Ranking nanobody variants against the RNA-binding protein KhpA

How can a binder cover greasy side chains when charges of both signs lie right beside them? That was the problem posed by this site on KhpA, an RNA-binding protein from the Microgenomates group. Its strands and helices presented isoleucines among glutamates, arginines and small polar residues, and polar groups generally need a new partner when they give up their water.

The target sequence was: MKEFINYLVSLIVDNPQDVEVSERILDEKSIQYIISANEKDIGKIIGKGGKIIQAIRNIVKVLAVKHDKQVRIEVA

The starting nanobody sequence was: QLQLVESGGGLVQAGGSMRLSCAASRNDDIAAMGWHRQAPGKQRELVAKIVGWFISYADSVKGRFTISRDNTKNTVYLQMNSLKVEDTAVYYCAARLRGSATYYWGQGTQVTVSS

Here is the predicted structure of the unmutated complex.
Amino acid sequence: MKEFINYLVSLIVDNPQDVEVSERILDEKSIQYIISANEKDIGKIIGKGGKIIQAIRNIVKVLAVKHDKQVRIEVA
Amino acid sequence: QLQLVESGGGLVQAGGSMRLSCAASRNDDIAAMGWHRQAPGKQRELVAKIVGWFISYADSVKGRFTISRDNTKNTVYLQMNSLKVEDTAVYYCAARLRGSATYYWGQGTQVTVSS
Repeated sequence: MKEFINYLVSLIVDNPQDVEVSERILDEKSIQYIISANEKDIGKIIGKGGKIIQAIRNIVKVLAVKHDKQVRIEVA
Repeated sequence: QLQLVESGGGLVQAGGSMRLSCAASRNDDIAAMGWHRQAPGKQRELVAKIVGWFISYADSVKGRFTISRDNTKNTVYLQMNSLKVEDTAVYYCAARLRGSATYYWGQGTQVTVSS
């Protein structure tokens, strides 16, 4: 899922070389991802009204359910 | 409405230490908190950011500055050690709510490092 998130975000931003996805396993079923990028790109990842980041969360949650995981995604 | 109040700035001798504090009016829905600084004639730059367990520093301050957060007091701190004259700037606390690209800013606190 880390690589998938990186791919999606890299398509959206102006500075894909600065995109980094950090992963933390909280327990056996819970994973947290933090998306970092160029400060100028943060607004693009979030989108107007948070619609872009919510779309990313929704897609990743579908994959998480398939693997019996709960995920949280935050933008740094 | 999120309000940020900085404290702790002032004058310090090179090699010295200083701690900045920033209290937020509430901590629910805060995704990111951090510190930026603006030196005379320069653009504002990120100094340190904290998002849950994730911490990031500007290269120029790594090893000298430490950001920490006390969620029970809605407060973020910046411990600045081994201060240099080039650290002289107005330091701004910043916060961003979840789902928003908008930063809320404090009024800033002056840090002056003399040799």

Nothing here was measured; the structures and the binding outcomes were all computational predictions. Residues are numbered sequentially along each chain, with no antibody numbering scheme. A script chose the edits, always on the binder, and each candidate was made from the best design so far and compared with it.

We begin with W53E, in CDR2. The tryptophan lay against the target's strands at S22, E23, R24, Q32 and I34, and hydrogen-bonded to Q32. Of the two, the starting design and the variant, the better predicted binder was the starting design, by far. The variant could not be placed reliably on the target. Glutamate probably could not replace the broad surface of the ring.

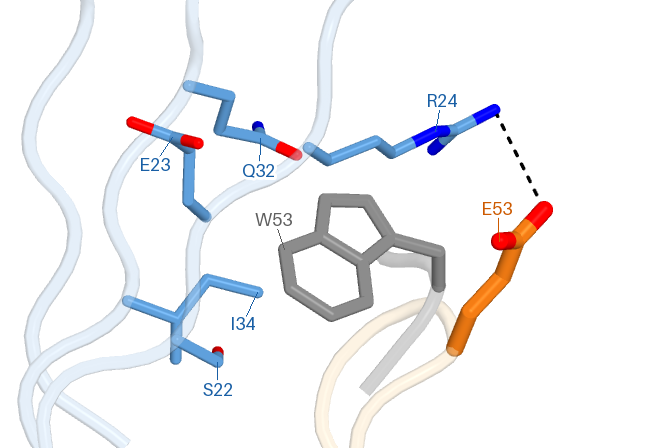
W53E is shown beside target S22, E23, R24, Q32 and I34, with the old side chain gray, the new one orange and target residues blue. Dashes in these pictures mark polar contacts in a single prediction; the text counts only contacts that most of the models share.

The next candidate combined W53Q with R96M. Binder W53 covered that strand patch, while R96, in CDR3, rested on target I42 and I46 and hydrogen-bonded to the backbone of target V75 and A76. With these edits, predicted affinity fell far below that of the best design so far. No dependable pose emerged, and since both residues had held contacts, the loss could not be assigned to either alone.

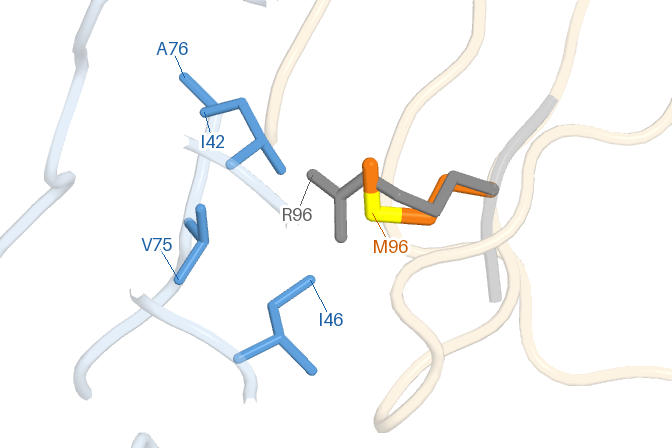
R96M is overlaid on the earlier design's pose, near target I42, I46, V75 and A76.

Then came W53D with F54Y, changing both the tryptophan and its CDR2 neighbor, a phenylalanine that lay on target S22, I34, S36 and A76. Modelled binding dropped steeply. The position of the binder was again uncertain. Tyrosine adds only a hydroxyl, so the likelier cause was the exchange of a large ring for a short acid.

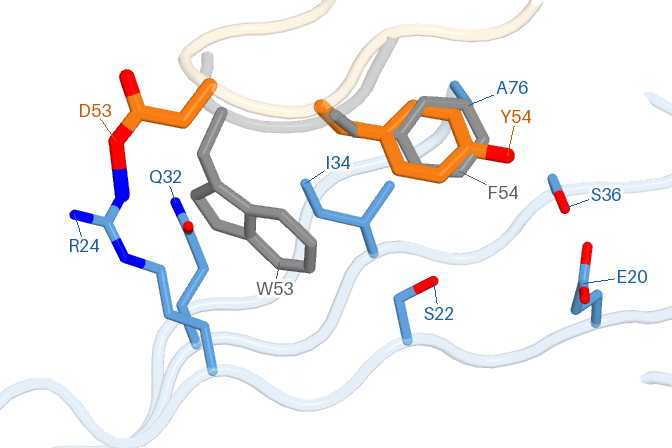
W53D and F54Y are shown with target E20, S22, R24, Q32, I34, S36 and A76.

W53I with R96M again replaced the binder's ring on the strands and its arginine by the helices. Between this variant and the best design so far, the prediction strongly preferred the latter. There was no trustworthy pose to inspect. Keeping binder position 53 hydrophobic did not rescue the pair, although the arginine edit prevented a verdict on isoleucine itself.

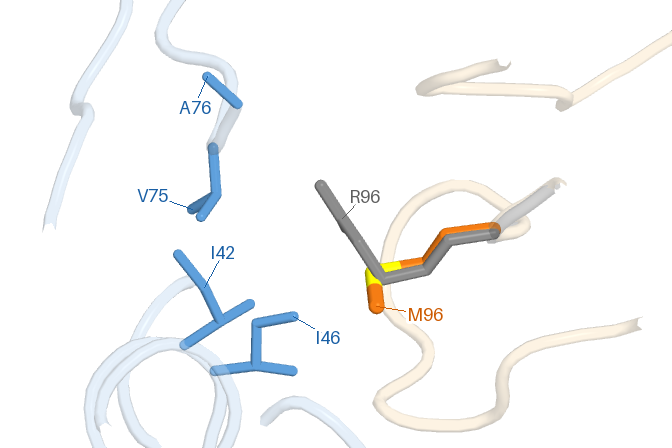
R96M from this candidate is placed on the earlier pose, with target I42, I46, V75 and A76.

R96Q changed only the arginine, with its contacts to target I42, I46 and the backbone of V75 and A76. Computed affinity decreased relative to the best design so far. The variant had no convincing placement. Glutamine can donate hydrogen bonds too, which suggested that arginine's reach or positive charge mattered.

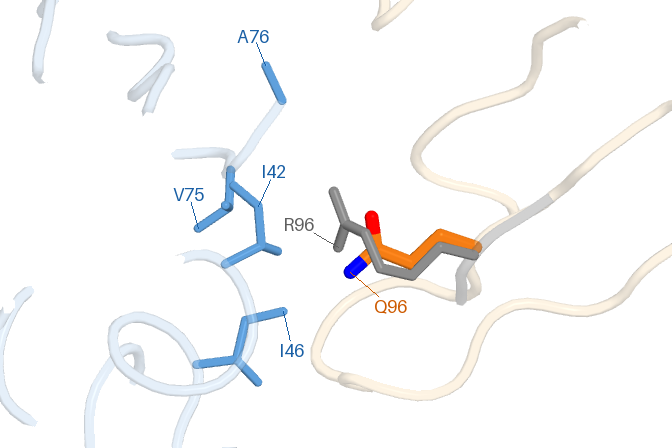
R96Q is superimposed on the earlier pose, beside target I42, I46, V75 and A76.

F54Y was next tried with T102E. Binder F54 touched target S22, I34, S36 and A76, whereas T102, in CDR3, had no lasting contact. Modelled binding held about steady, and the starting design stayed in place. The tyrosine kept all those partners but S22, the glutamate found none, and binder R96 lost its contact with target I42. Tyrosine therefore seemed tolerable, which pointed to W53D as the trouble in the earlier pairing.

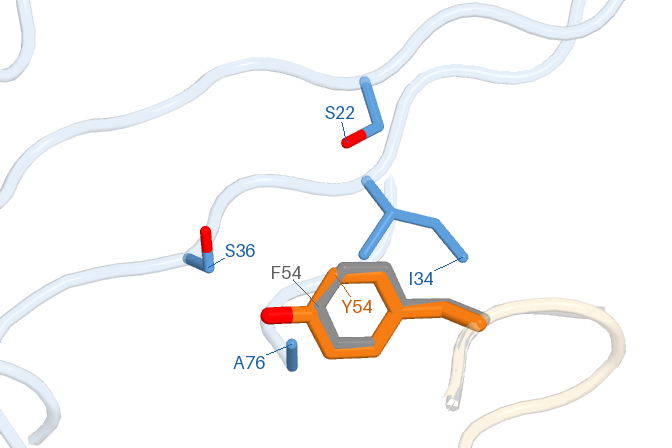
F54Y is shown against target S22, I34, S36 and A76.

G99D added a side chain in CDR3, where glycine had only grazed target I46, G49 and G50. Of the two designs, the better predicted binder was the variant, and G99D was carried forward. The aspartate rested on target I53 and formed a salt bridge with R57, both helix residues. It also sat near the like charge of target E74, and binder R98 came close to target R57. The new packing and charge pairing apparently outweighed those repulsions.

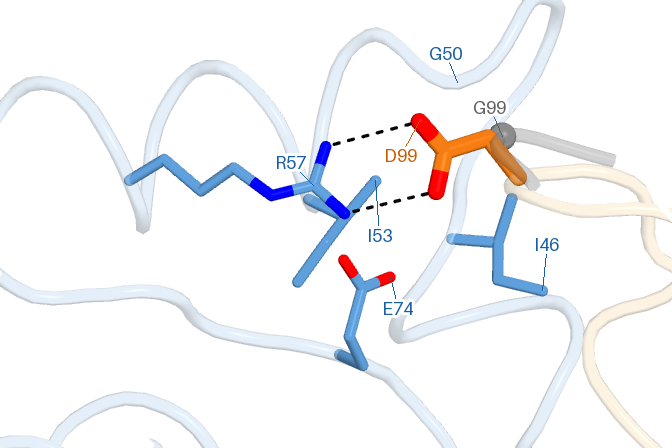
G99D is shown among target I46, G50, I53, R57 and E74.

On that background, F54H replaced the ring lying on target S22, I34, S36 and A76. Predicted affinity was lower than for the best design so far. Histidine kept only target I34, while binder W53 stopped packing against target Q32 and binder R96 against target I46. A smaller, more polar ring probably covered this patch less well.

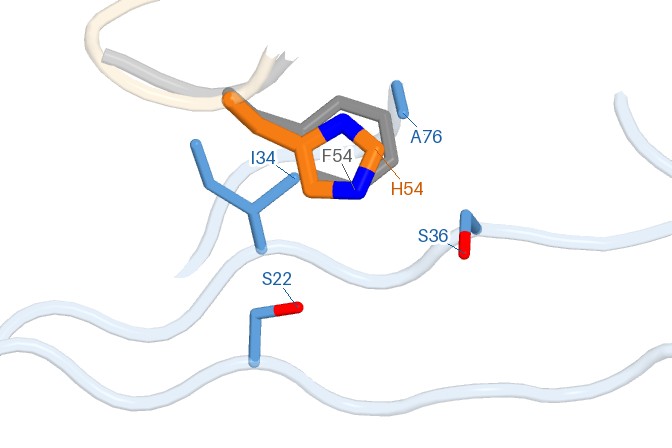
F54H is shown with target S22, I34, S36 and A76.

W53D and F54Y were then tried in the presence of binder D99, altering the two rings that together spanned target S22, E23, R24, Q32, I34, S36 and A76. Modelled binding fell sharply. This time there was a pose to read. The aspartate touched only target R24, forming a salt bridge, and the tyrosine lay on target S22, I34 and A76. A charge pair was seemingly poor compensation for the tryptophan's wide footprint.

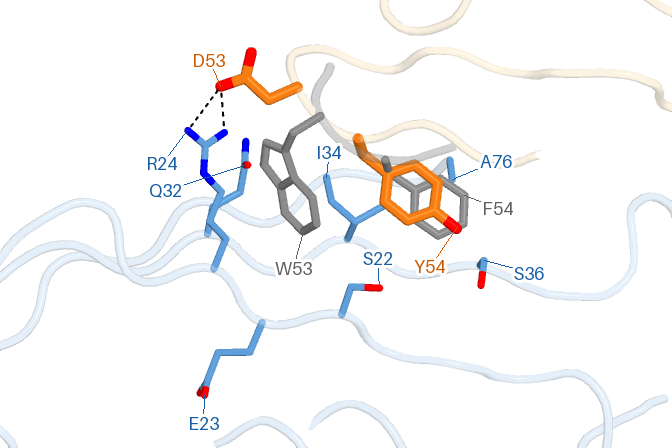
W53D and F54Y appear beside target S22, E23, R24, Q32, I34, S36 and A76.

D99S came with A101L, both in CDR3. The aspartate had engaged target I53 and R57, and the alanine had just brushed target G43 and I46. The best design so far was the better predicted binder of the two. Yet serine hydrogen-bonded to target R57 and, backbone to backbone, to G50, while leucine settled on target G43, I46 and G47. Binder V51 and R98 gained contacts too. Against that, the salt bridge to R57 vanished, binder F54 left target S22, and binder Y103 lost its hydrogen bond to target E39. Those losses may have counted for more, though the edits were not separated.

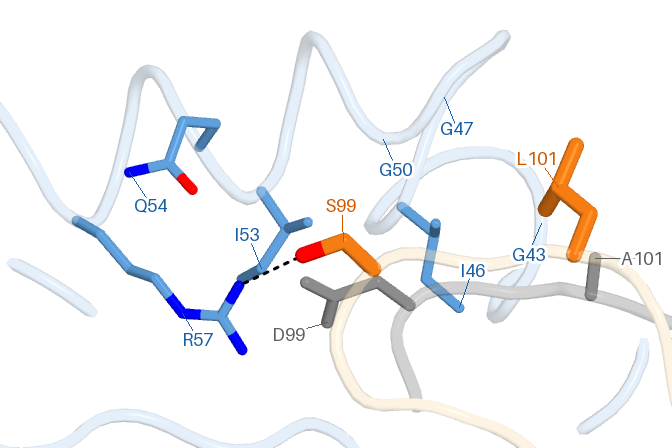
D99S and A101L are shown with target G43, I46, G47, G50, I53, Q54 and R57.

A32Y enlarged a CDR1 alanine that had no consistent contact with the target. Computed affinity increased, and the edit joined G99D in the best design so far. The tyrosine reached target A76, and binder K49 gained a hydrogen bond to target S36, although binder R96 gave up target I46 and the backbone of V75. The ring plausibly filled space that alanine had left empty.

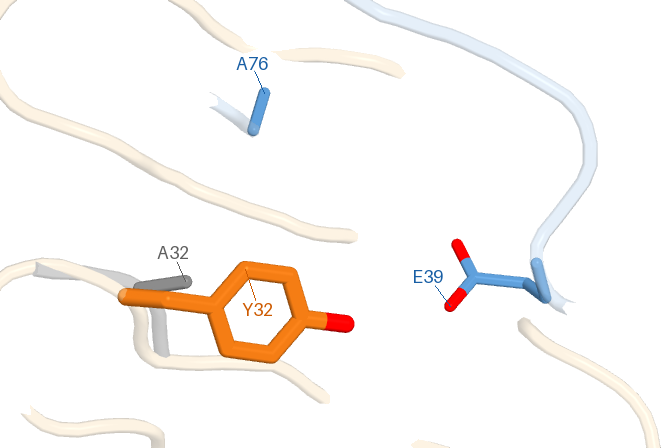
A32Y is shown near target E39 and A76.

A31S in CDR1 and G52E in CDR2 were tried together, at positions with no steady hold on the target. Modelled binding rose, and both edits were kept. The serine only skimmed target V75. The glutamate hydrogen-bonded to target Q32 and formed a salt bridge with R72, despite lying near the negative charge of target E74. Binder K49 also picked up a hydrogen bond to the backbone of target A76. Glutamate made the more visible contacts, but neither edit could claim the gain alone.

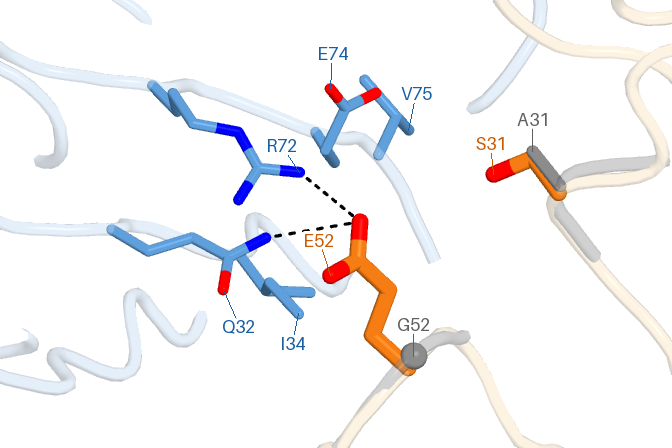
G52E and A31S are shown with target Q32, I34, R72, E74 and V75.

E52D shortened the acid that had reached target Q32 and R72. Neither design was clearly the better predicted binder, so glutamate stayed. The aspartate made only glancing contact with target Q32 and I34, without the salt bridge or the close approach to E74. Perhaps lost attraction and relieved repulsion cancelled. In any case, the salt bridge did not appear essential.

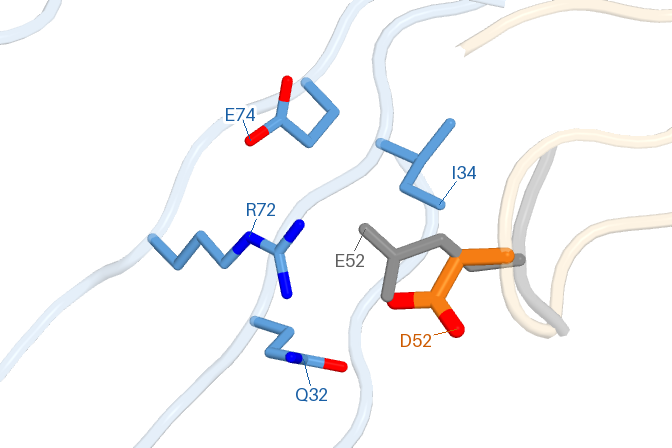
E52D is shown beside target Q32, I34, R72 and E74.

V51M lengthened a CDR2 valine that at this stage rested on target A76. Predicted affinity decreased relative to the best design so far. Methionine actually touched more of the target, spreading over I34, E74, V75 and A76, so the contacts did not explain the result. Crowding, or the cost of ordering a flexible chain, was a possibility.

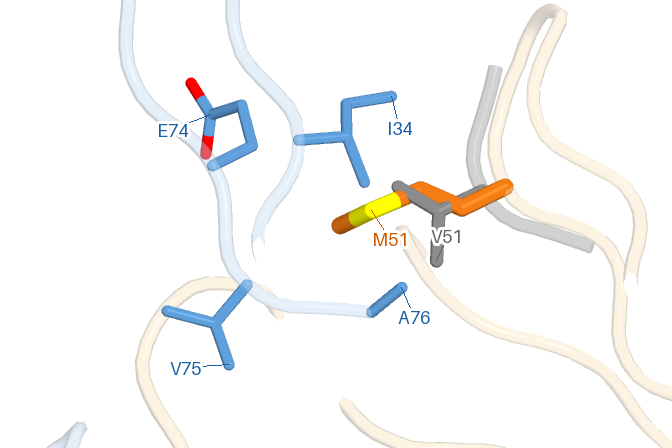
V51M is shown against target I34, E74, V75 and A76.

R96T replaced the arginine, whose remaining contact was a hydrogen bond to the backbone of target A76. Modelled binding dropped a long way, and no reliable pose was found. Threonine was probably too short to reach that backbone, and it lacked the charge. The arginine seemed to matter more than its sparse contacts implied.

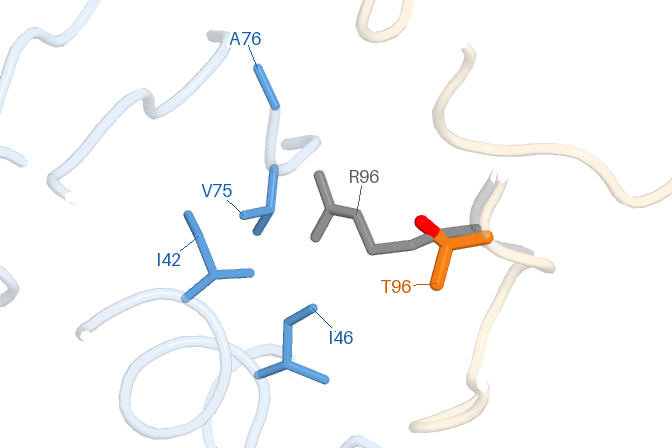
R96T is laid over the earlier pose, with target I42, I46, V75 and A76.

S100Q changed a CDR3 serine that lightly brushed target I46. Between the variant and the best design so far, the prediction had no real preference, and serine was retained. Glutamine brushed the same residue just as lightly, suggesting a position at the margin of the interface.

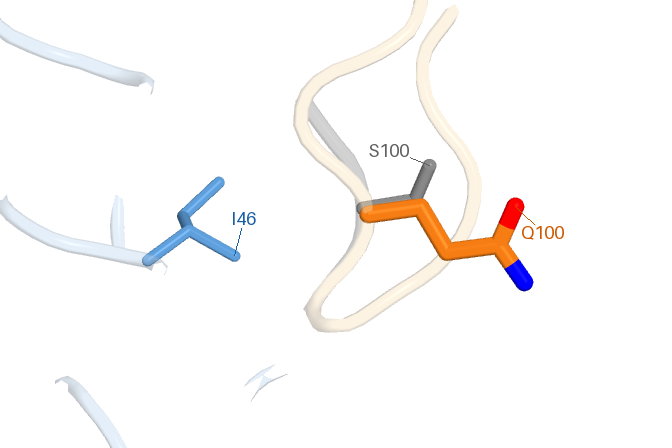
S100Q is shown next to target I46.

R96L put a hydrophobic side chain where arginine had bonded to the backbone of target A76. Computed affinity was far lower than for the best design so far, and the binder's placement was unresolved. Leucine might look suited to the nearby target isoleucines, but its side chain offers neither charge nor hydrogen bonds, which likely accounted for the loss.

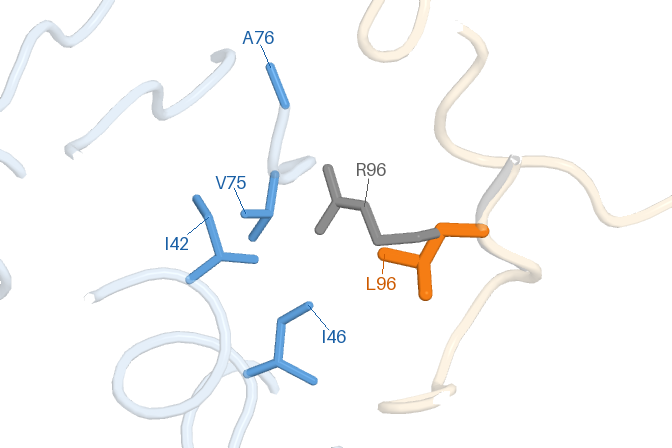
R96L is set on the earlier pose, near target I42, I46, V75 and A76.

S31A was paired with F54R. The serine had lain lightly against target V75, and the phenylalanine had covered target S22, I34, S36 and A76. Modelled binding fell heavily. The alanine made no lasting contact. The arginine formed a salt bridge with target E20, hydrogen-bonded to S22 and stayed on I34, but left S36 and A76. Binder K49 lost its hold on target A76, and binder E52 traded its hydrogen bond to target Q32 for packing against I34. The new polar contacts probably could not make up for the missing ring, although S31A may have contributed.

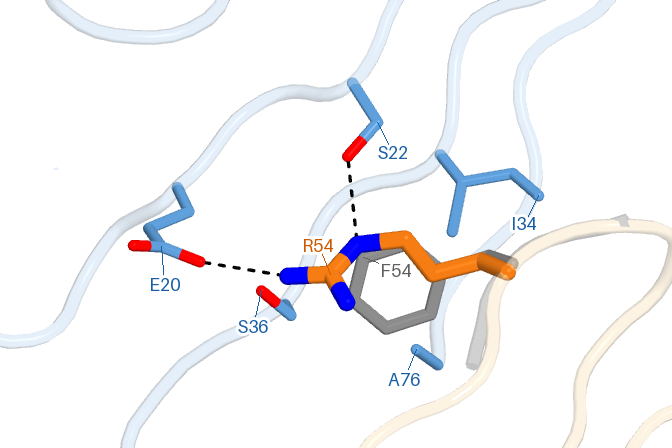
F54R is shown with target E20, S22, I34, S36 and A76.

S31Y was tried with R96I, replacing the serine that skimmed target V75 and the arginine bonded to target A76. Of the two designs, the best design so far was much the better predicted binder. The variant had no credible pose. The other replacements of the arginine made R96I the natural suspect, while the effect of the tyrosine remained unknown.

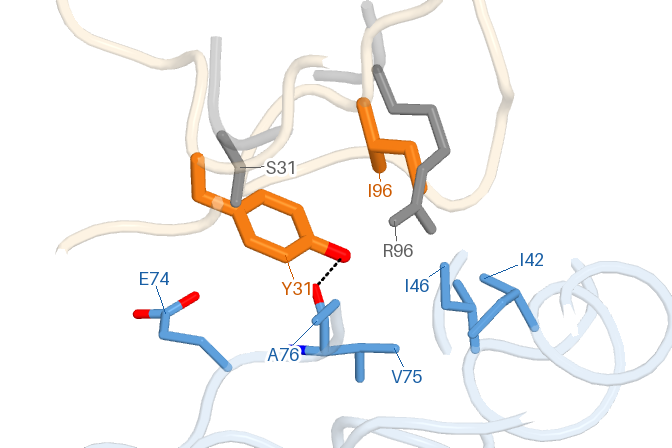
S31Y and R96I are shown near target I42, I46, E74, V75 and A76.

The best design overall carried A31S, A32Y, G52E and G99D. It ranked far above the start in predicted binding, and its interface was modelled with confidence.

Its sequence was: QLQLVESGGGLVQAGGSMRLSCAASRNDDISYMGWHRQAPGKQRELVAKIVEWFISYADSVKGRFTISRDNTKNTVYLQMNSLKVEDTAVYYCAARLRDSATYYWGQGTQVTVSS

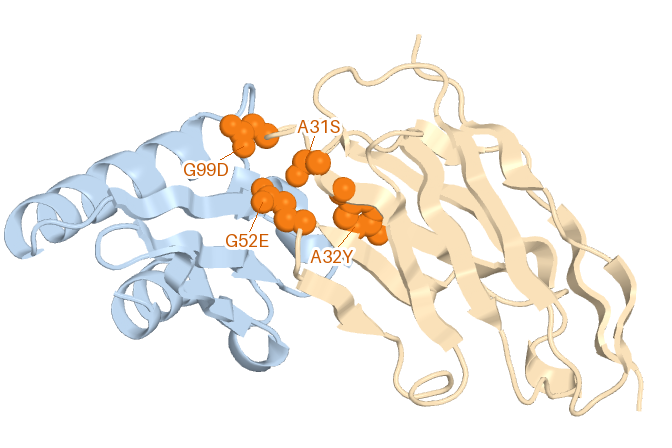
The whole final complex is shown with the target pale blue, the binder pale orange and the side chains that differ from the start as orange spheres.

So what did this target want from a binder? On its strands, the predictions favored two neighboring aromatic rings: tryptophan at binder position 53 and phenylalanine at 54, where tyrosine also seemed acceptable. They favored arginine at binder position 96, reaching the backbone of target A76, with binder Y32, K49 and a compact V51 gathered around that same alanine. Around this core they favored complementary charges, most clearly binder D99 against target R57. Binder E52 paired with target R72, though aspartate served about as well. Binder K49 and Y103 met target E39, and binder R98 met target E74, but those positions were never varied.

The predictions disfavored an acid in place of binder W53, histidine or probably arginine in place of F54, methionine in place of V51, and every uncharged replacement tried for R96. Binder positions 100 and 102 appeared more forgiving. Overall, they favored keeping the rings and the arginine intact and adding contacts around them.